User: How does an antibody grip a site where small nonpolar side chains lie among acids, amides and exposed backbone? My target is a thioredoxin family protein from Actinomycetes, and the binder is an antibody Fv.

Target: MDIELLYFDGCPNWQIARDQIAEALAATGNAGTPIVLRAIDTQDEAEREAFPGSPTIRIDRVDAFGPTTGVGLTCRVYHTANGPAGAPTVPDLVEALRQAELRRH

Starting Fv: VH: EVQLQQSGPELVKPGASVKISCKASGYTFTDSIINWVKQSHGKNLEWIGLIFPRYNFIRYNQKFKGKATLTVDKSSRTAYMELLSLTSEDSAVYYCARQDYGELYSDVWGAGTTVTVSS VL: DIQMTQTTSSLSASLGDRVTISCRASQDIFELLHWYQQKPDGTVNLLIFYASNLHSGVPSRFSGSGSGTDYSLTISNLEQEDIATYFCQQAYQMPQTFGGGTKLEIK

The predicted pose of the binder on its target:
Amino acid sequence: MDIELLYFDGCPNWQIARDQIAEALAATGNAGTPIVLRAIDTQDEAEREAFPGSPTIRIDRVDAFGPTTGVGLTCRVYHTANGPAGAPTVPDLVEALRQAELRRH
Amino acid sequence: EVQLQQSGPELVKPGASVKISCKASGYTFTDSIINWVKQSHGKNLEWIGLIFPRYNFIRYNQKFKGKATLTVDKSSRTAYMELLSLTSEDSAVYYCARQDYGELYSDVWGAGTTVTVSS
Amino acid sequence: DIQMTQTTSSLSASLGDRVTISCRASQDIFELLHWYQQKPDGTVNLLIFYASNLHSGVPSRFSGSGSGTDYSLTISNLEQEDIATYFCQQAYQMPQTFGGGTKLEIK
């Protein structure tokens, strides 16, 4: 299982997302799985990655919360059970990890 | 109740520096971002920068790099902004504002600190 | 930087009126748009976040709408306490930027 966190430093919620991914990995029996950090520093990088904003989380190279809109050095809105927010929730990440495990089997 | 208490008005001379405080209460200080905003002539709002105490993370608007320095004292739950090499263009009201954990907006604002740079 | 334009700098209306304040972004901001109220004493309150979500404790006569580049704040049944300057702000791209403000006065 490959976990990537794509981020833009101008949107600080990526640091919250990193902690949330670690907690979700522990909750699914995947503690210690590496989280690969990928900084997106330029507009050209954002376009090459189809980066929809920070934070973006890819599990096995697939955006865990797609489909997406927009590309750029921008902040991303997540639609959670508690309304819109600047990062996903731990329960959302747990579900995303479980869906990825089901796809591997 | 979430509150941000800012230090009082400052009258300073050109070339000096000033340090404005923003004391937080009613929430876990390290879990929220403090934004700083300049208001010129009672009108124009400009974002200066942010500090995220939990992660020791600071970002500035490019226009304010070298002018403003953001710090926190976690033990006193206080954020600070220092303005350097003051000119009349720095005369303004300065606000601190809380951006809660995982959000992209400022939900609580301080009352503002008036800085007057006299010639 | 993303420019935020509030073309109406001041607006005069009567108690009970319905008022709409406009805000336009220089590019799509994907509803990452907030509205703030600044009272005459300088007090700043969040009204609307993410274009259309009413902040806790804000009267229901306030509403926000829009998408893409065009956003608006609507105040129905205008009250005396609504005398203020209203600012839009985008948080889509750094640096965060504000509109020039719309000052609302009661006739």
């Amino acid at each position: 299982m490959d976990i990537e966190l794509l981020y833009f430093d101008g949107c600080p919620n990526w640091q919250i997302a990193r902690d949330q991914i670690a907690e979700a990995l522990a909750a699914t029996g995947n503690a210690g799985t590496p989280i690969v950090l990928r900084a997106i520093d330029t507009q050209d990088e954002a376009e090459r990655e189809a980066f929809p904003g920070s934070p973006t989380i890819r599990i096995d190279r697939v955006d865990a919360f797609g489909p997406t809109t927009g590309v750029g050095l921008t902040c991303r809105v997540y639609h959670t059970a508690n309304g819109p927010a600047g990062a996903p929730t731990v329960p959302d990440l747990v579900e995303a990890l479980r869906q990825a495990e089901l796809r591997r089997h | 109740e979430v509150q941000l208490q800012q230090s009082g008005p400052e009258l300073v001379k050109p070339g000096a520096s000033v340090k404005i405080s923003c004391k937080a209460s009613g929430y876990t200080f390290t879990d929220s971002i403090i934004n700083w905003v300049k208001q010129s002539h009672g009108k124009n709002l400009e974002w200066i920068g942010l500090i995220f105490p939990r992660y020791n993370f600071i970002r500035y608007n490019q226009k304010f790099k070298g002018k403003a320095t953001l710090t926190v004292d976690k033990s006193s739950r206080t954020a600070y902004m220092e303005l350097l090499s003051l000119t009349s263009e720095d005369s303004a009201v300065y606000y601190c504002a809380r951006q809660d954990y995982g959000e992209l907006y400022s939900d609580v604002w301080g009352a503002g600190t008036t800085v007057t740079v006299s010639s | 930087d993303i420019q935020m334009t509030q073309t109406t700098s001041s607006l005069s209306a009567s108690l009970g009126d319905r008022v709409t304040i406009s805000c336009r972004a220089s590019q799509d901001i994907f509803e990452l748009l907030h509205w703030y109220q600044q009272k005459p004493d300088g007090t700043v309150n969040l009204l609307i976040f993410y274009a259309s979500n009413l902040h806790s404790g804000v009267p229901s006569r306030f509403s926000g709408s829009g998408s893409g580049t065009d956003y608006s704040l609507t105040i129905s049944n205008l009250e005396q306490e609504d005398i203020a300057t209203y600012f839009c702000q985008q948080a889509y791209q750094m640096p965060q930027t504000f509109g020039g403000g719309t000052k609302l006065e009661i006739k």

Model: It has to cover the nonpolar surface while giving buried polar groups a partner. The heavy chain mainly faces the target's helical P12, N13, Q15, I16 and D19, while the light chain meets target loops carrying T74, C75, V77 and P84. Numbering is sequential along each chain. All structures and binding effects here are computed, not measured in a laboratory.

User: Do heavy-chain F57N, R59T and G102Q strengthen binding?

Model: No, predicted binding gets far weaker. F57N exchanges a ring lying against target D9, P12 and Q15 for a hydrogen bond to Q15. R59T trades the salt bridge to target D9 for a bond to its backbone, and G102Q loses a backbone hydrogen bond to target N13. Any of these could contribute.

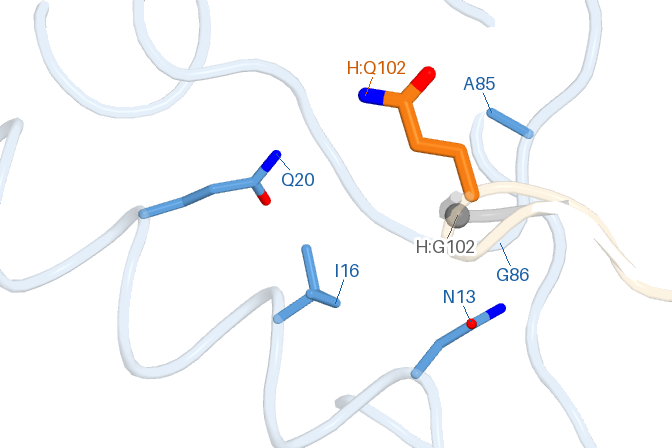
Heavy-chain G102Q near target N13 and G86, with the old side chain gray, the new orange and target residues blue. In every panel, a dashed line is a polar contact in that particular model; the description keeps to bonds found in a majority of the models.

User: Can you tell me whether heavy-chain Y101P, G102T and E103Q improve or worsen binding?

Model: They are predicted to worsen it. Q103 gains contact with target A85, and P101 takes over a backbone bond to target N13 from position 102. T102 reaches target I16, but heavy-chain F52 and Y55 lose that residue, suggesting that the altered loop disturbs its neighbours.

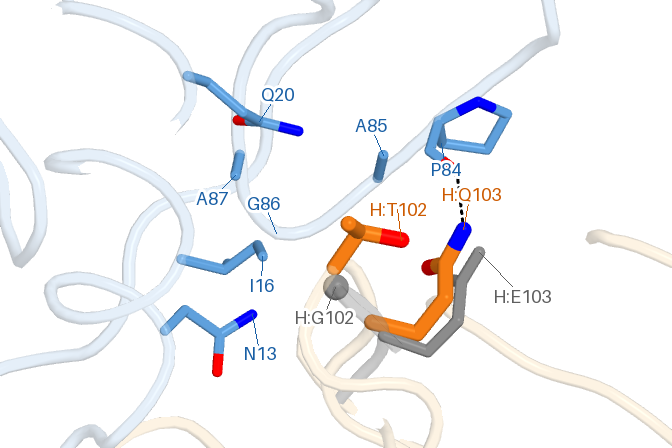
Heavy-chain G102T and E103Q near target N13, I16 and A85.

User: Would heavy-chain F52L with light-chain F30Y, F49A and Y92R tend to improve or spoil binding?

Model: They tend to spoil it in the predictions. L52 loses target I16, Y30 loses target T69, and A49 gives up a faint contact with target P84. R92 adds hydrogen bonds to target T74 and C75, apparently too little to repay the lost packing.

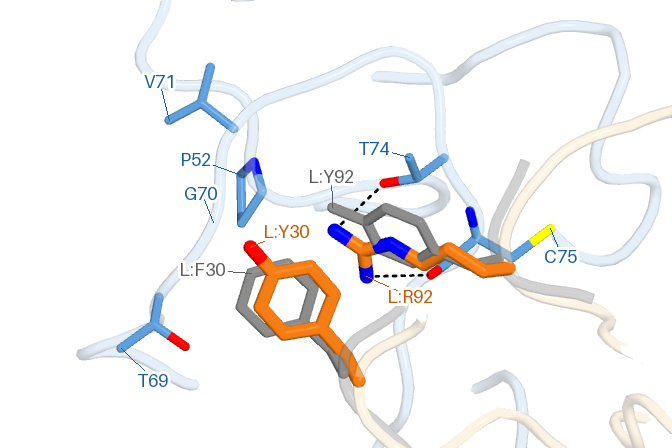
Light-chain Y92R and F30Y near target G70, T74 and C75.

User: Do heavy-chain R59Y and L104A with light-chain Y92F strengthen binding?

Model: No, modelled binding gets weaker. Y59 lies along target F8, D9 and G10 but cannot form the salt bridge, and A104 is too short to reach target C75 and G86. F92 shifts its backbone bonding from target C75 to T74.

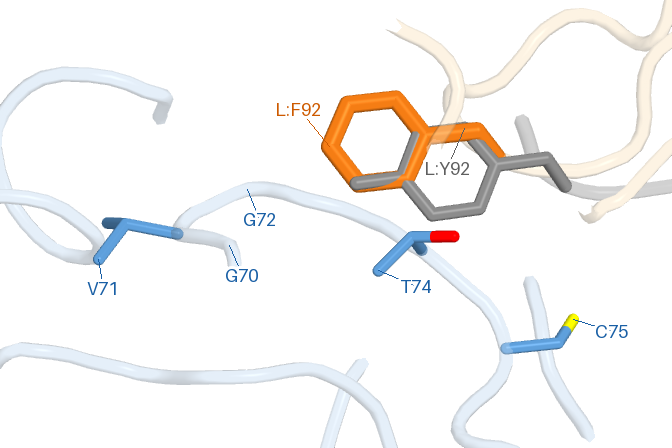
Light-chain Y92F near target T74 and C75.

User: Do heavy-chain F57D, D100K and E103Q improve or worsen binding?

Model: They worsen predicted binding. Q103 gains target A85 and a hydrogen bond to the backbone of P84, but D57 replaces the ring's packing with a bond to target Q15. It also puts an acid near target D9, which may repel it. Position 100 has no steady target contact with either charge.

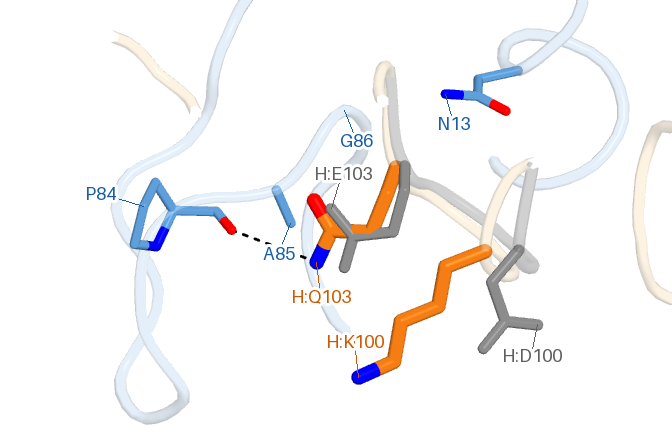
Heavy-chain E103Q and D100K with target N13, P84 and A85.

User: Are light-chain Q93I and M94H likely to improve or spoil binding?

Model: They are expected to spoil it. I93 settles against target T74, but H94, while bonding to the backbone of target G10, loses methionine's contact with F8. Light-chain Y50 also slips off target V77, so reduced nonpolar burial is a plausible cause.

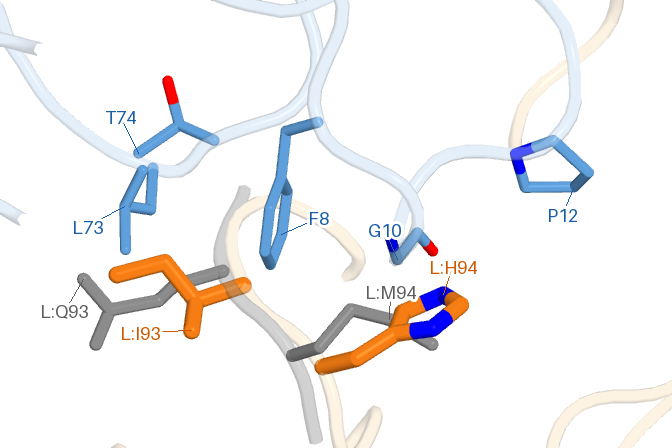
Light-chain M94H and Q93I near target F8, G10 and T74.

User: Does heavy-chain E103Q with light-chain L32I strengthen binding?

Model: Yes, it strengthens predicted binding, and this mutant becomes the running best. Q103 keeps its backbone bond to target N13, adds contact with A85 and bonds to the backbone of P84. An amide can donate a hydrogen bond to a carbonyl, which charged glutamate cannot. I32 keeps target V77 but leaves C75, and heavy-chain R54 loses its salt bridge to target D19. E103Q also appears in earlier losing mutants, so its companions matter.

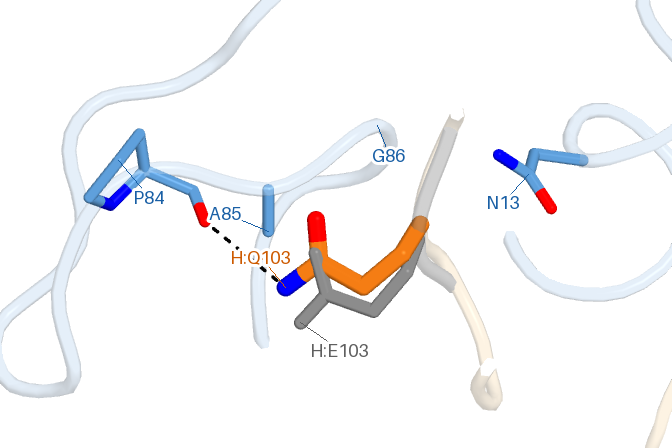
Heavy-chain E103Q near target N13, P84 and A85.

User: Can you tell me whether adding light-chain Y50D and A91N improves or worsens binding?

Model: It greatly worsens predicted binding. In the running best, Y50 covers target V77 and P84, and A91 grazes target C75. The mutant cannot be placed reliably, so its contacts are unknown, though aspartate seems a poor match for that nonpolar patch.

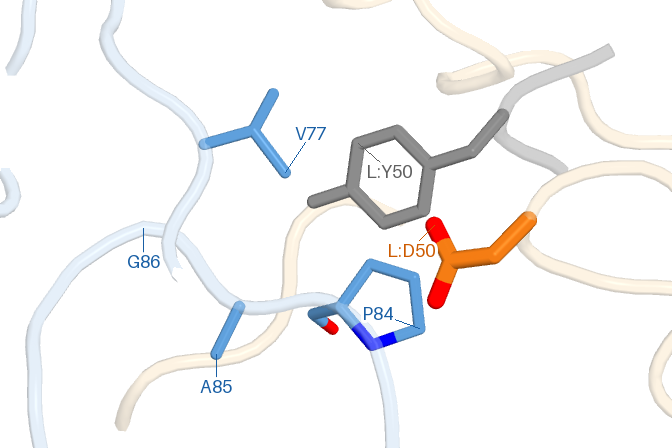
Light-chain Y50D with target V77 and P84.

User: Would heavy-chain F57T and G102K with light-chain F30N tend to improve or spoil binding?

Model: They spoil it badly in the predictions. T57 swaps ring packing for a hydrogen bond to target Q15, N30 lets go of target G70, and K102 loses the backbone bond to target N13. Glycine may allow a close approach or loop shape that lysine hinders.

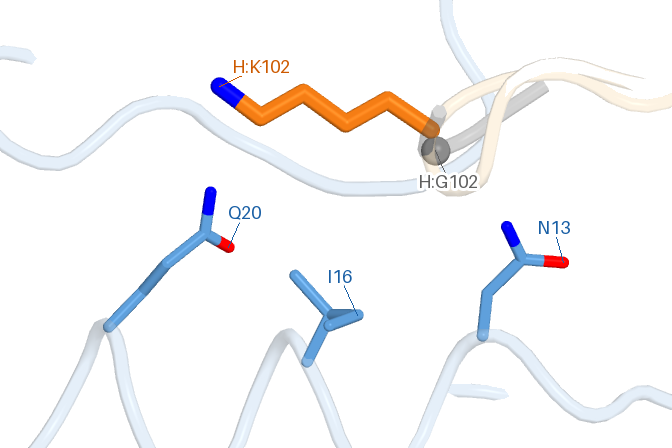
Heavy-chain G102K near target N13, I16 and Q20.

User: Do heavy-chain Y55T and G102D with light-chain F49P strengthen binding?

Model: No, computed binding gets far weaker, and no trustworthy arrangement emerges. The mutations remove the tyrosine spanning target Q15, I16 and D19 and the glycine bonded to target N13 and G86. F49 only brushes target P84, but proline there could distort the framework.

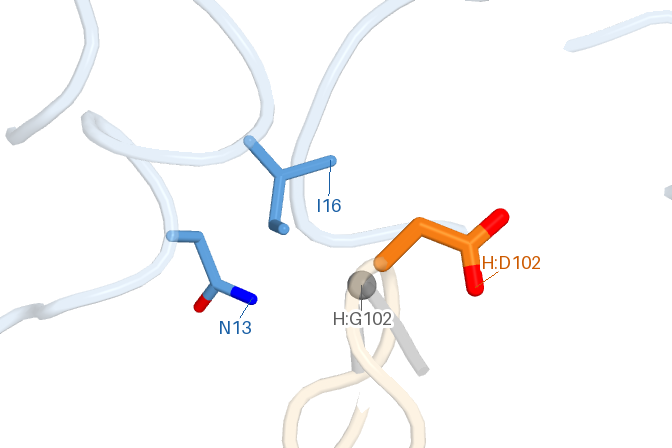
Heavy-chain G102D with target N13 and I16.

User: Do heavy-chain L50I and Y55D with light-chain Y50D improve or worsen binding?

Model: They worsen it sharply in the predictions. Heavy-chain L50 normally touches target P12, while the tyrosines cover the target's helix and its V77 and P84 patch. The new contacts are too uncertain to read, but both rings are gone, and D55 might repel target D19.

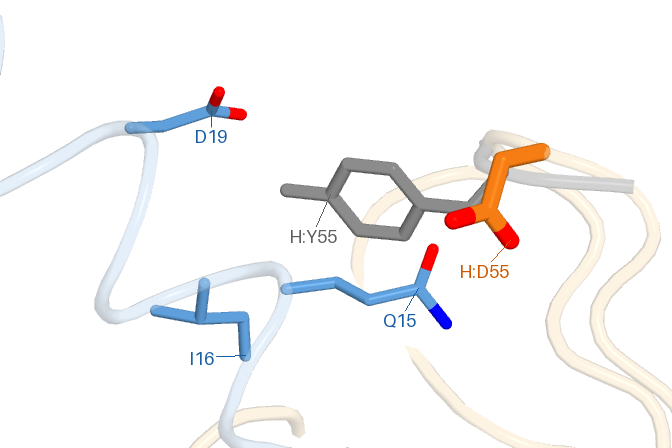
Heavy-chain Y55D, laid onto the earlier design's pose, near target Q15, I16 and D19.

User: Are heavy-chain Y55F and light-chain Y50W likely to improve or spoil binding?

Model: They are predicted to spoil it severely. F55 keeps the packing but, lacking a hydroxyl, loses hydrogen bonds to target D19 and the Q15 backbone. The larger W50 reaches target H79, while heavy-chain Q103 loses target P84 and A85, perhaps through crowding. Staying aromatic is apparently insufficient at one or both positions.

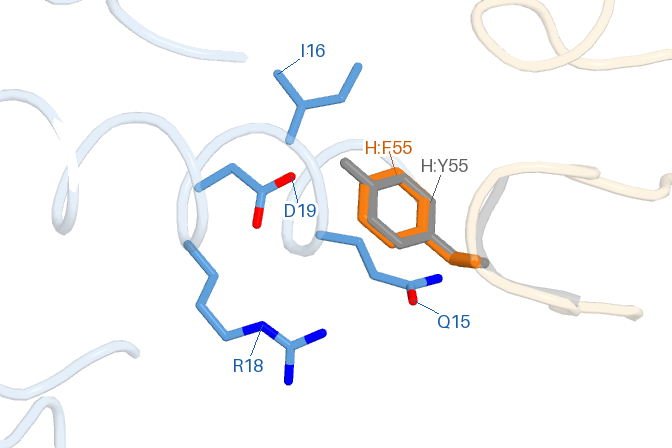
Heavy-chain Y55F near target Q15, I16 and D19.

User: Does heavy-chain I33P with light-chain I29V, N53Y and Q93M strengthen binding?

Model: Yes, modelled binding strengthens, and all four mutations join the running best. Y53 rests against target P84, which asparagine only skims, and aromatic rings pair well with proline. P33 eases away from target P12 as heavy-chain F52 gains it. V29 stays off the target and M93 remains marginal near target L73 and T74. The new ring contacts plausibly help, but no mutation is isolated.

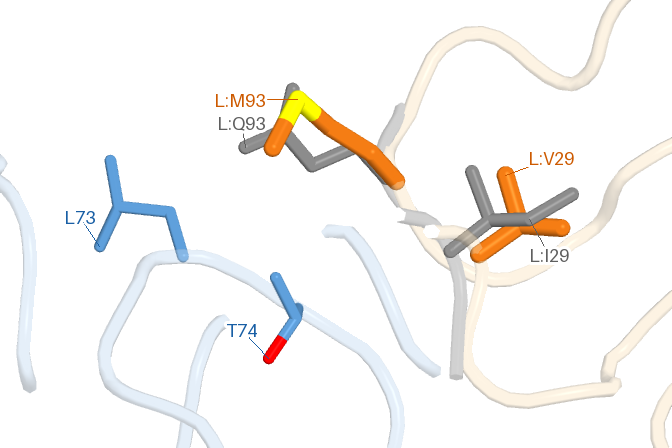
Light-chain Q93M and I29V with target L73 and T74.

User: Can you tell me whether heavy-chain Q99E with light-chain I32L and Y92F improves or worsens binding?

Model: It greatly worsens expected binding. L32 regains target C75, F92 keeps tyrosine's contacts, and position 99 still only grazes target P12 and N13. Heavy-chain Q103 loses its bond to target P84, and heavy-chain F57 leaves target D9. These shifts hardly explain so large a drop; an unpaired charge at E99 is one possibility.

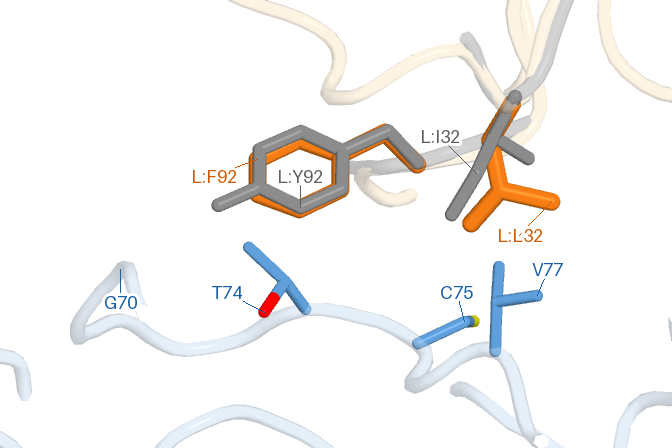
Light-chain Y92F and I32L near target T74, C75 and V77.

User: Would heavy-chain L50R, F52M and Y55L tend to improve or spoil binding?

Model: They spoil predicted binding badly. M52 loses the ring's hold on target P12 and I16, and L55 keeps target Q15 but gives up I16 and D19. R50 adds a bond to the backbone of target G10, seemingly poor compensation for uncovering the helix.

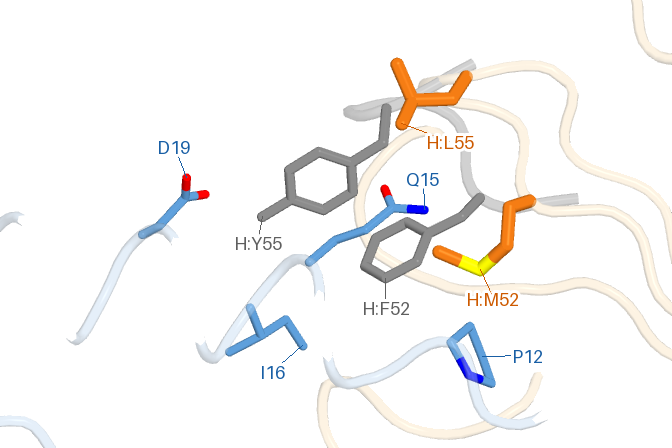
Heavy-chain Y55L and F52M near target P12, Q15, I16 and D19.

User: Does heavy-chain F57T with light-chain F30N and Q96P strengthen binding?

Model: Yes, it strengthens computed binding, making this mutant the running best. T57 trades ring packing for a hydrogen bond to target Q15, N30 releases target T69 and G70, and position 96 has no steady target contact before or after. The contacts do not explain the gain, though proline might stiffen its loop. F57T and F30N also occur in the much poorer G102K mutant, which casts suspicion on that lysine, although the backgrounds differ.

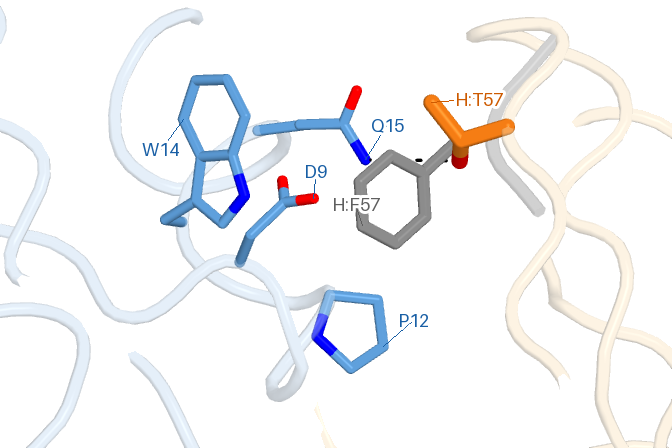
Heavy-chain F57T near target D9, P12 and Q15.

User: Do heavy-chain T57H and L104G with light-chain I32V and Y53F improve or worsen binding?

Model: They are predicted to worsen it greatly. H57 still bonds to target Q15 and F53 still covers target P84. The likelier trouble is shortened side chains: G104 abandons target C75, and V32 scarcely reaches target V77. Heavy-chain F52 and Y55 also lose some helix contact.

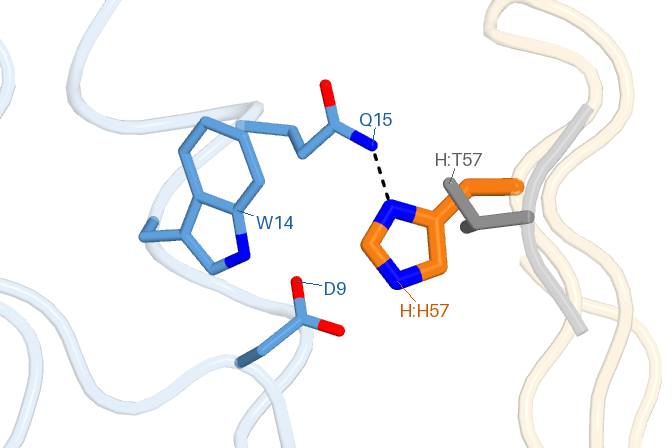
Heavy-chain T57H near target D9, W14 and Q15.

User: Are heavy-chain R54G and Y101L with light-chain Y92K likely to improve or spoil binding?

Model: They tend to spoil modelled binding. G54 drops a faint contact with target D19, and L101 hardly reaches target I16, which tyrosine covers. K92 preserves contact with target T74 and the backbone bond to C75, so the visible losses lie in the heavy chain.

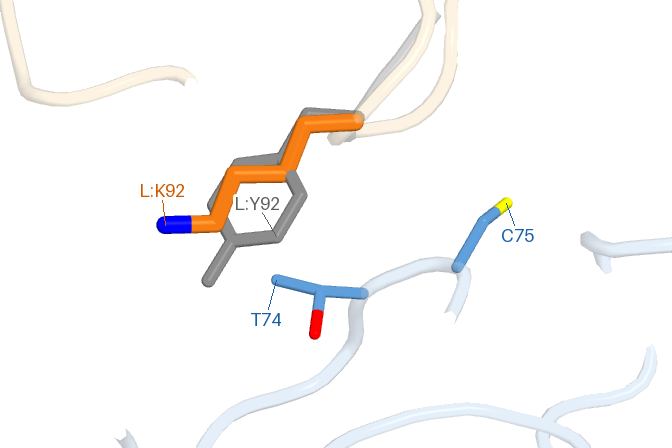
Light-chain Y92K near target T74 and C75.

User: Which design is best overall?

Model: It carries heavy-chain I33P, F57T and E103Q with light-chain I29V, F30N, L32I, N53Y, Q93M and Q96P. Its predicted binding is far better than the starting design's, and its interface is modelled with confidence.

Final Fv: VH: EVQLQQSGPELVKPGASVKISCKASGYTFTDSPINWVKQSHGKNLEWIGLIFPRYNTIRYNQKFKGKATLTVDKSSRTAYMELLSLTSEDSAVYYCARQDYGQLYSDVWGAGTTVTVSS VL: DIQMTQTTSSLSASLGDRVTISCRASQDVNEILHWYQQKPDGTVNLLIFYASYLHSGVPSRFSGSGSGTDYSLTISNLEQEDIATYFCQQAYMMPPTFGGGTKLEIK

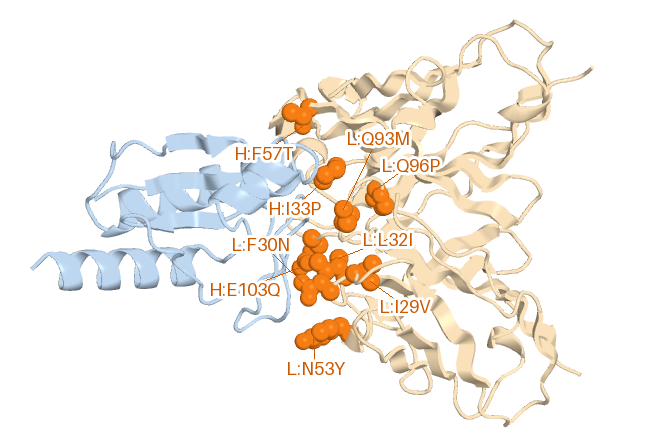
The whole final complex, with the target pale blue, the binder pale orange and side chains that differ from the start as orange spheres.

User: What does this target want from a binder?

Model: At the helix, the predictions favor aromatic cover: heavy-chain F52 over target P12 and I16, heavy-chain Y101 against I16, and heavy-chain Y55, whose hydroxyl adds hydrogen bonding, across target Q15 and D19. Nearby, heavy-chain R59 pairs with target D9, and a small polar heavy-chain T57 can serve at target Q15.

At the loops, they favor branched nonpolar side chains, with heavy-chain L104 on target C75 and light-chain I32 on target V77. Light-chain Y50 and Y53 supply rings around target P84, and light-chain M94 covers target F8 and G10. The target's backbone finds partners in the neutral amide of heavy-chain Q103 and the backbones of heavy-chain G102 and light-chain Y92.

They disfavor replacing heavy-chain G102, shortening heavy-chain L104, putting acids in place of the interface tyrosines, and stripping rings from around target I16. Every mutant combines several mutations, so these preferences for individual positions remain inferences.